The starting design is a 73-residue minibinder set against a transposase IS200-like domain-containing protein from Alteromonadales.

Target sequence: MEVRVSSHGLYRLQYHVVWVTKYRRRILKPFVVEYLRKVLPKLLRSMPGVTIERMGFDNDHMHMLMVIPPKYSIAEVMGKLKAQSASNMRKTFKWLGKVYWNENIVWSPGYFVSSVGLDEHTIRNYVEHQGRKDSDQLRMEL

Starting binder: MDFGFKSIKKVNFVFVSDDKQPGSFIRRFNEFNRLLRKALKKGDEKAFKKIENEMRRAALEFEQEQERERRRQ

Folding the sequences together gives this model.
Amino acid sequence: MEVRVSSHGLYRLQYHVVWVTKYRRRILKPFVVEYLRKVLPKLLRSMPGVTIERMGFDNDHMHMLMVIPPKYSIAEVMGKLKAQSASNMRKTFKWLGKVYWNENIVWSPGYFVSSVGLDEHTIRNYVEHQGRKDSDQLRMEL
Amino acid sequence: MDFGFKSIKKVNFVFVSDDKQPGSFIRRFNEFNRLLRKALKKGDEKAFKKIENEMRRAALEFEQEQERERRRQ
């Protein structure tokens, strides 16, 4: 796991993100999962600094451990990634049209997010650099 | 590589939705988070996954109810 230096100090903010398929349909077959593992990182190319550290899948939901720099809105990252991945999935897997009649979506519109946080040592190092006043990420959940 | 229970150091999930969340849903979600933190402290992955599944079920129920309410309008 790589620790990145941001313009706001020496730390990394990680989020545990969960997306659920619309209606909890069991669409995340192995070949769909393989596709998503390739596509999701490619979609992040337009948002430098946003990374997916880990992905986990079950039949009706996925987990991501993400690094999202403070200059990005979490909602904007989620909205873009959901919309683009859903579009790509429906184009690639035509059978999704039979699963989601009259709907041009794949993901439930809601999502779960939890700040995983950095360990205490990493947070302490950031506090030592707090005089820069560059980041609001350390104001969150300790 | 699977997203693993052991990579989680602390947890406080927020469910993000465009629909207003009633107090009963918020209280239920606070209890899910309390139970998730308890399972995490105990290293009890089975309990953690069970609570996560209940949390996802609650969110599905909420979304389906909001869709029914919109259709009544």

A short binder strand pairs with a target strand, with Val14 and Val16 making backbone hydrogen bonds to the target's Val113 and Tyr111. Several binder side chains gather around target Phe112. The binder's second helix runs past target Tyr23 and Arg24, while its N-terminal loop lies by target His16. All structures here are computed, and every effect on binding is a prediction that no experiment has checked.

Each design makes one swap in the reference, the best design so far, which at first is the starting binder.

Problem: Glu52, in the binder's second helix, only grazes target His16 and His63. What does E52I do?

Solution: The design is predicted to bind far worse, and it has no reliable placement on the target. A polar side chain may suit these histidines better than isoleucine, though such light contacts hardly explain so large a loss.

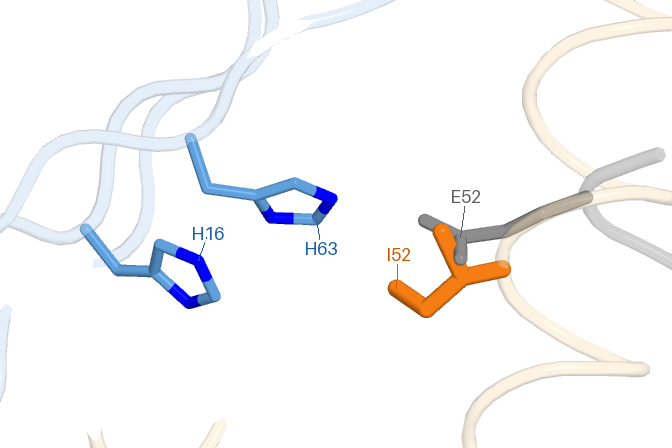
E52I beside target His16 and His63, with the old side chain gray, the new one orange and target residues blue. Throughout, dashed lines are the polar contacts of just the one model drawn; the description keeps to bonds found in a majority of the models.

Problem: Next along the helix, Asn53 hydrogen-bonds to target Arg24. How does N53Y fare?

Solution: A much weaker binder is expected. Its position on the target is uncertain; tyrosine is probably too long to reproduce the bond made by the short amide.

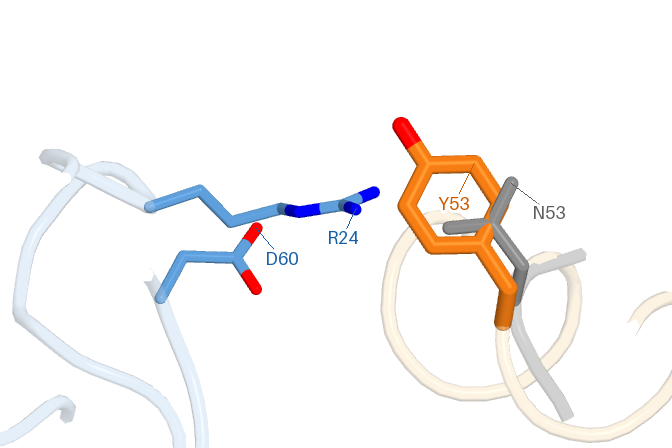
N53Y laid onto the reference pose, with target Arg24 and Asp60.

Problem: Phe15, on the binder's strand, rests against target Gly110, Tyr111 and Phe112. What follows from F15V?

Solution: The modelled interface deteriorates sharply, leaving no dependable pose. Valine suits strands, but likely cannot cover the surface that the ring does.

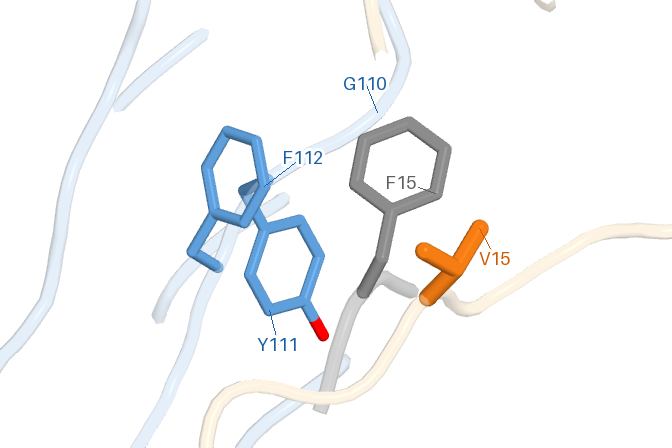
F15V superimposed on the reference pose, with target Gly110, Tyr111 and Phe112.

Problem: Leu60, in the second helix, leans on target Tyr23 and Arg24. What happens when L60E puts an acid there?

Solution: This design is predicted to bind worse, and how it docks is unclear. Any attraction to the arginine seems not to repay the loss of leucine's nonpolar packing.

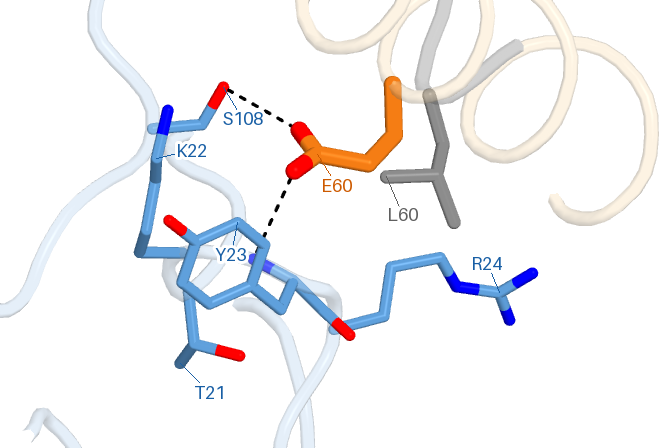
L60E among target Lys22, Tyr23, Arg24 and Ser108.

Problem: Arg57, on the same helix, lies near target Arg24, another positive charge. What comes of R57D?

Solution: The design is expected to be a far stronger binder and becomes the reference. Asp57 forms a salt bridge with target Arg24, plausibly turning repulsion into attraction, and binder Asn53 adds a backbone hydrogen bond to that arginine. At the binder's N-terminus, Met1 gains a backbone bond with target Met55, and Asp2 a salt bridge with target Arg37.

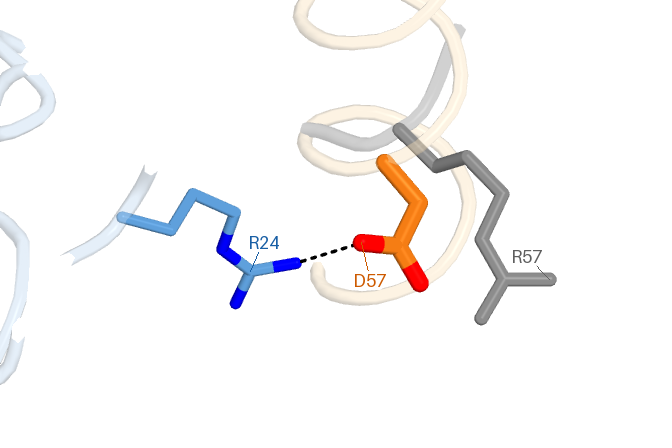
R57D next to target Arg24.

Problem: Lys9 sits in a binder loop and makes no lasting contact with the target. With R57D carried forward, does K9Y matter?

Solution: It does: predicted binding is far worse. Tyr9 finds no steady partner either, but the binder shifts, its Met1 and Phe3 lose backbone bonds with target Met55, and its Asp2 parts from target Arg37. The swap may act indirectly, by reshaping the loop.

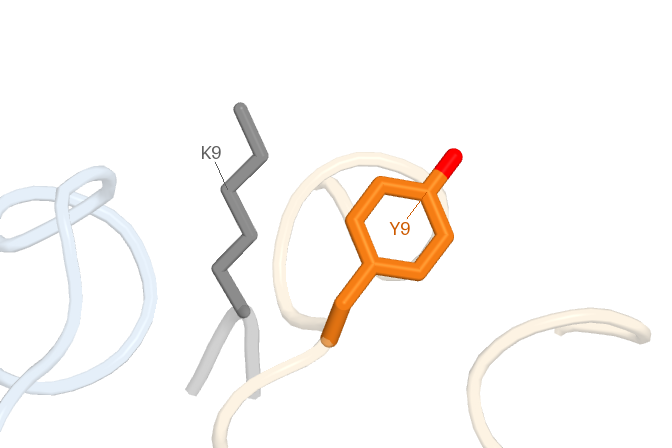
K9Y with the old binder laid onto the new pose and no target residue near enough to draw.

Problem: Phe13, just before the binder's strand, nestles against target His16, Val18, Phe112, Val113 and Ser114. How does F13L compare?

Solution: Predicted binding is about the same, and the reference stays. Leu13 only brushes target His16, Val113 and Ser114, and the N-terminal links to target Met55 and Arg37 disappear. The contacts do not explain why this costs so little.

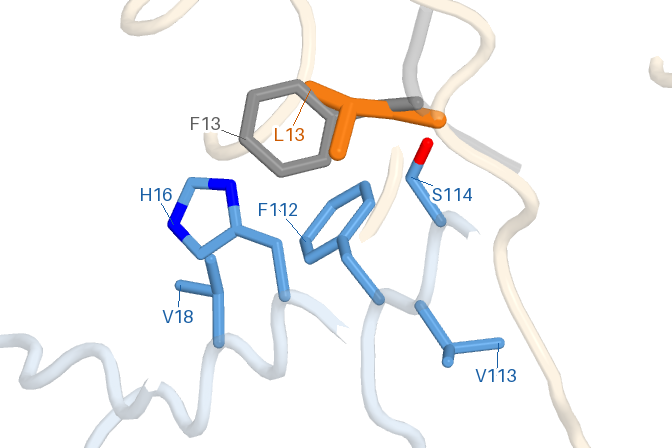
F13L with target His16, Val18, Phe112, Val113 and Ser114.

Problem: Gln64, in the second helix, makes glancing contact with target Tyr23. What is the effect of Q64Y?

Solution: The modelled interface deteriorates greatly. Tyr64 does pack against target Tyr23, but binder Phe3 loses its backbone bond with target Met55. Fitting the ring may strain the interface elsewhere, although the cause is unclear.

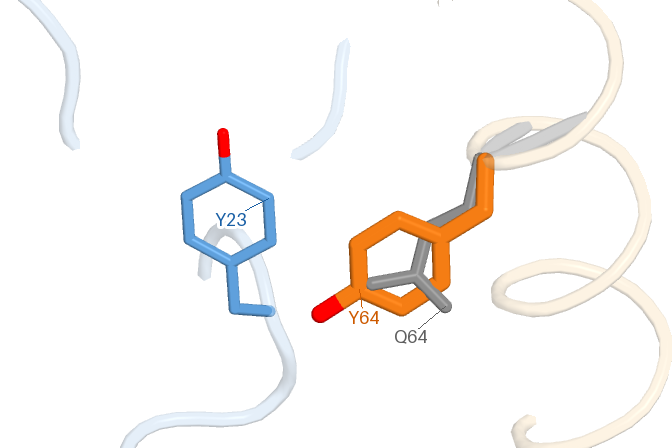
Q64Y by target Tyr23, with the old binder laid onto the new pose.

Problem: Binder Leu60 lies against target Tyr23 and Arg24. What if L60I replaces it with its isomer?

Solution: The design is predicted to bind far worse, with no trustworthy bound arrangement. Isoleucine branches closer to the backbone and is less favorable in helices. Taken with the glutamate result, this suggests that the site needs leucine's shape as well as its nonpolar character.

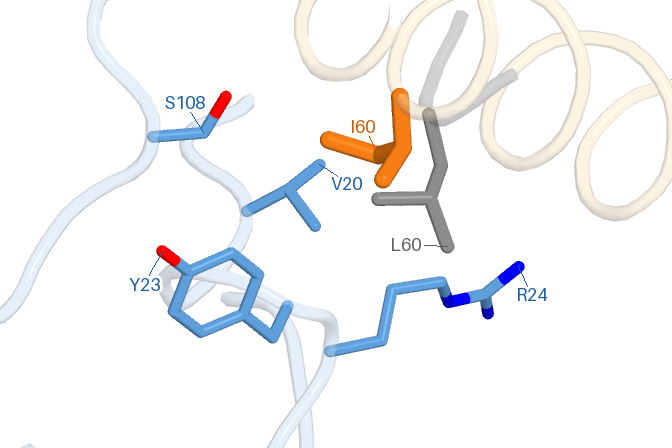
L60I with target Val20, Tyr23, Arg24 and Ser108.

Problem: Val14, on the binder's strand, bonds through its backbone to target Val113. Where does V14W lead?

Solution: It is expected to give a weaker binder. Trp14 keeps the bond and adds packing against target Val113 and Ser114, yet the N-terminal links to target Met55 and Arg37 are lost. Since F13L loses those too without a clear penalty, the ring's bulk may be the trouble.

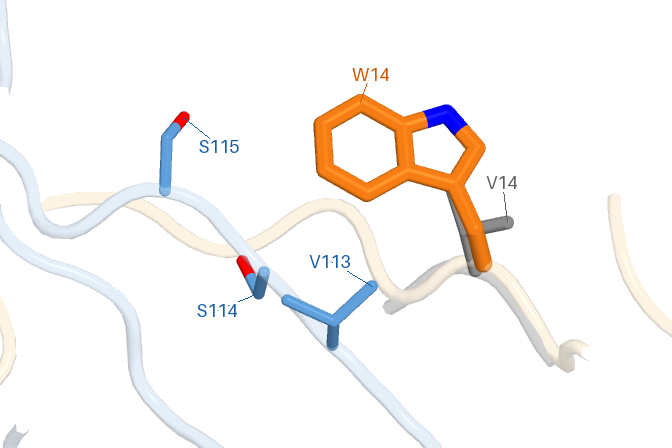
V14W alongside target Val113, Ser114 and Ser115.

Problem: The ring of binder Phe15 covers target Gly110, Tyr111 and Phe112. How does a different ring, in F15H, perform?

Solution: Binding is predicted to be much worse, and no clear pose emerges. Histidine is smaller and more polar, so both it and valine point to a need for a large hydrophobic side chain.

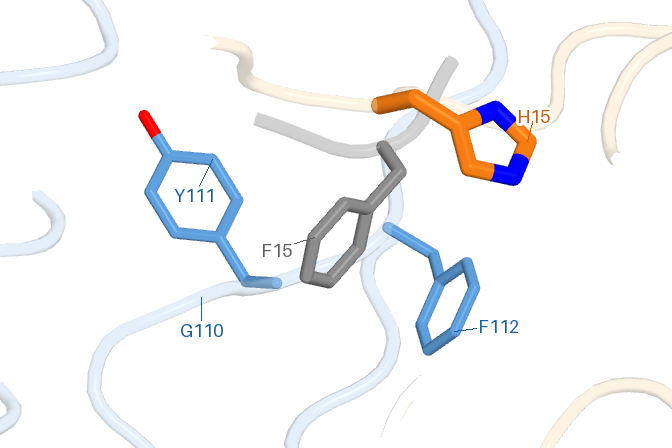
F15H laid onto the reference pose, with target Gly110, Tyr111 and Phe112.

Problem: Glu63, in the second helix, hydrogen-bonds to the target's Ser108 and Gly110 backbone and touches its Pro109. What does E63W bring?

Solution: A far weaker binder is expected, one that cannot be placed with confidence. Tryptophan lacks the oxygens that accept those bonds and may crowd the target loop.

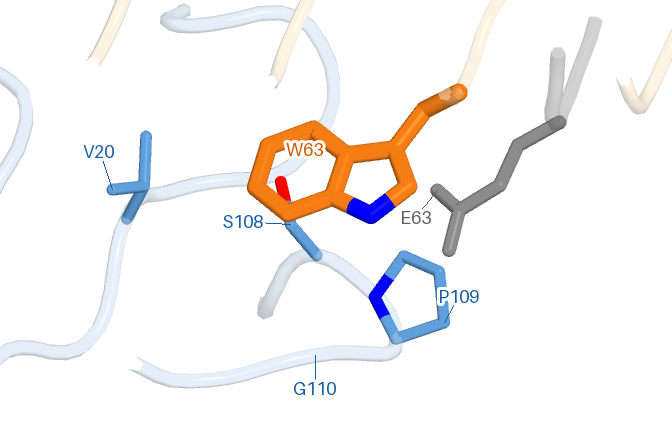
E63W with target Val20, Ser108, Pro109 and Gly110.

Problem: E63R keeps a long, charged side chain where binder Glu63 meets target Ser108, Pro109 and Gly110. How does the interface respond?

Solution: The modelled interface deteriorates severely, and the docking is again unresolved. Arginine, like tryptophan, donates hydrogen bonds, whereas this loop appears to call for an acceptor.

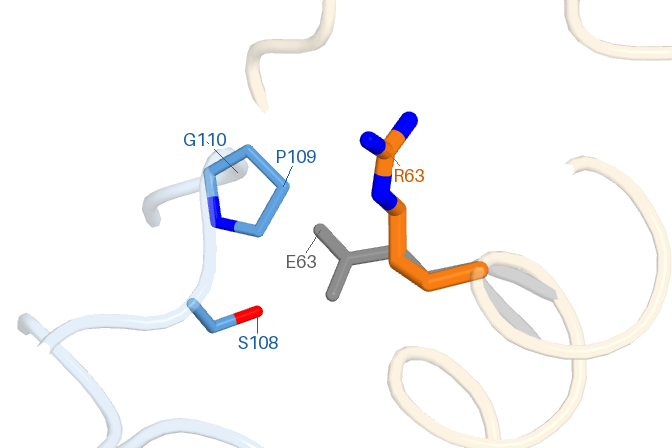
E63R superimposed on the reference pose, with target Ser108, Pro109 and Gly110.

Problem: With Asp57 present, binder Asn53 has both a side-chain and a backbone hydrogen bond to target Arg24. What does N53Y do in this setting?

Solution: Once more it is predicted to bind far worse, without a settled pose. The nearby salt bridge apparently cannot make up for replacing the compact amide.

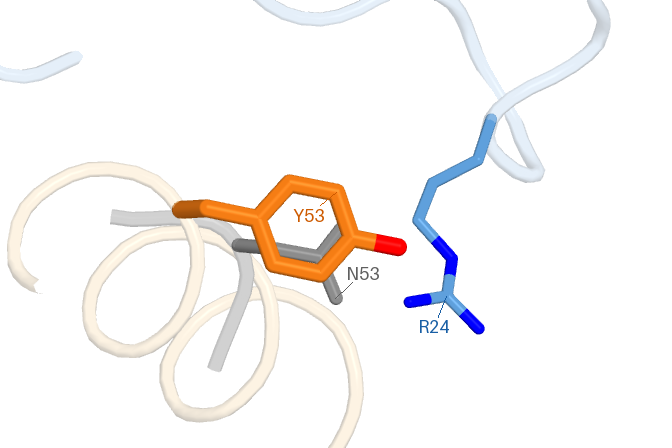
N53Y next to target Arg24.

Problem: Binder Lys9 has no steady partner on the target. What happens when K9P restricts the loop's backbone?

Solution: The design is expected to be a much weaker binder. Pro9 makes no lasting contact, and the binder moves: its Met1 and Asp2 lose their links to target Met55 and Arg37, and its Phe3 leaves target His16. As tyrosine also shifts the pose, lysine may help maintain the loop's shape.

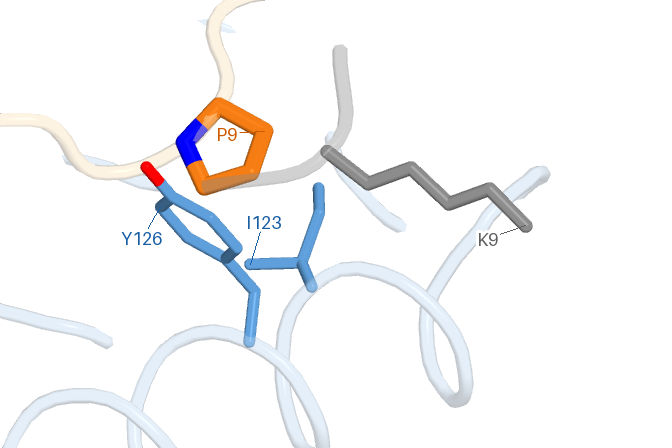
K9P with target Ile123 and Tyr126, the old binder laid onto the new pose.

Problem: Phe29, in the binder's first helix, presses against target Phe112. How does F29I turn out?

Solution: The modelled interface improves, and the reference now carries R57D+F29I. Ile29 only skims target Phe112, and binder Arg56 stops packing against that ring. A smaller side chain might relieve crowding, but the contacts alone do not account for the gain.

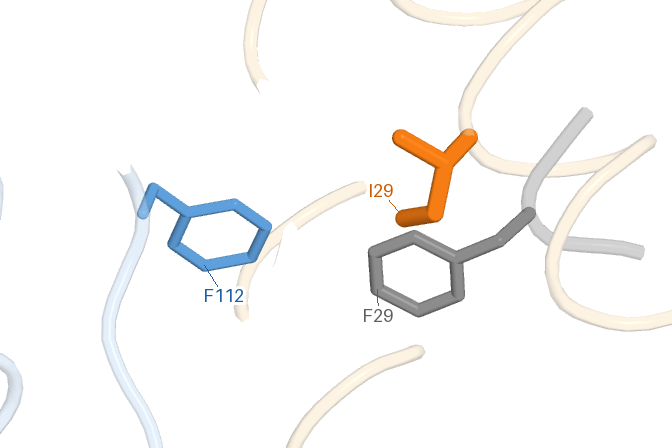
F29I beside target Phe112.

Problem: Ile26, also in the first helix, has no persistent target contact. What does I26Y change?

Solution: It is predicted to bind worse than the reference. Tyr26 gains no steady contact, so the interface offers no explanation; the binder's own packing may be disturbed.

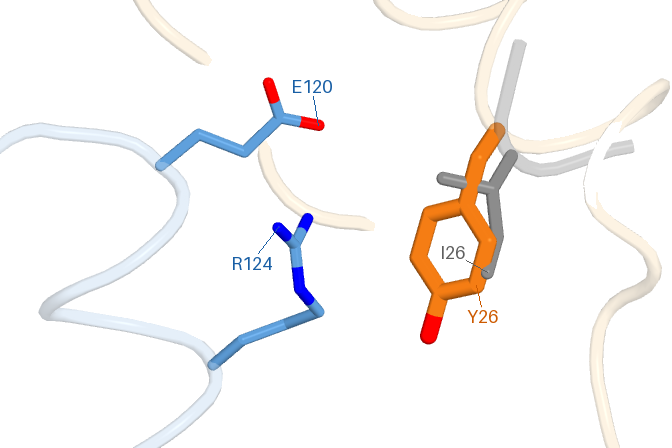
I26Y with target Glu120 and Arg124.

Problem: Arg56, in the second helix, touches target Val20, Arg24 and His61, hydrogen-bonding to the histidine while close to the arginine's like charge. What results from R56L?

Solution: The design is predicted to bind better and becomes the reference. Leu56 fits against target Arg24, His61 and Phe112, while binder Glu52 now packs against target His61 and hydrogen-bonds to it and to His63. Leucine probably removes repulsion and leaves room for the glutamate to reach both histidines.

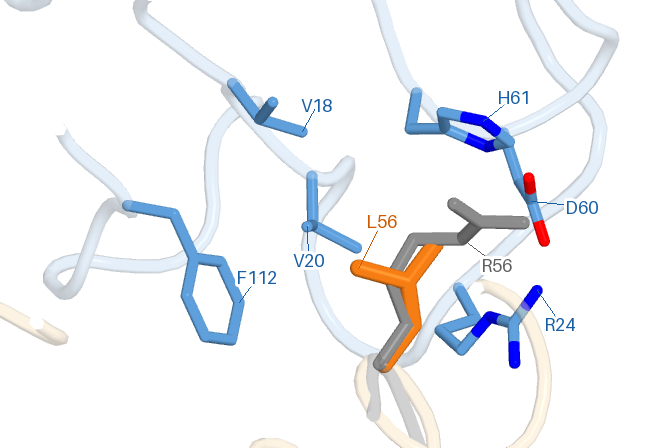
R56L among target Val20, Arg24, His61 and Phe112.

The best design overall is R57D+F29I+R56L. It is predicted to bind far better than the start, and its interface is modelled with confidence.

Final binder: MDFGFKSIKKVNFVFVSDDKQPGSFIRRINEFNRLLRKALKKGDEKAFKKIENEMLDAALEFEQEQERERRRQ

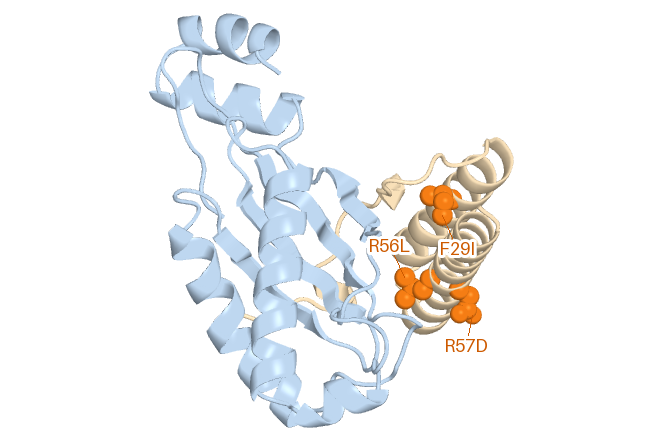
The whole final complex, with the target pale blue, the binder pale orange and the side chains changed by R57D+F29I+R56L as orange spheres.

What, then, does this target want? The predictions favor a binder strand paired through Val14 and Val16, with a large hydrophobic ring at position 15. Around target Phe112 they favor nonpolar packing, supplied by binder Phe13, Phe15, Ile29, Met55, Leu56 and Ala59. Not all of these need be large: isoleucine is preferred to phenylalanine at 29, and leucine is tolerated at 13.

Near target Arg24, they favor an acid at binder position 57, a small amide at 53, and leucines at 56 and 60. Glutamates complete the helix face, at 52 toward target His61 and His63, and at 63 toward target Ser108 and Gly110.

The same predictions argue against arginine at binder positions 56, 57 and 63, and against bulky aromatics at 14, 53, 63 and 64, even where they add contact. They also favor keeping the binder's Lys9 and Ile26, although neither steadily touches the target.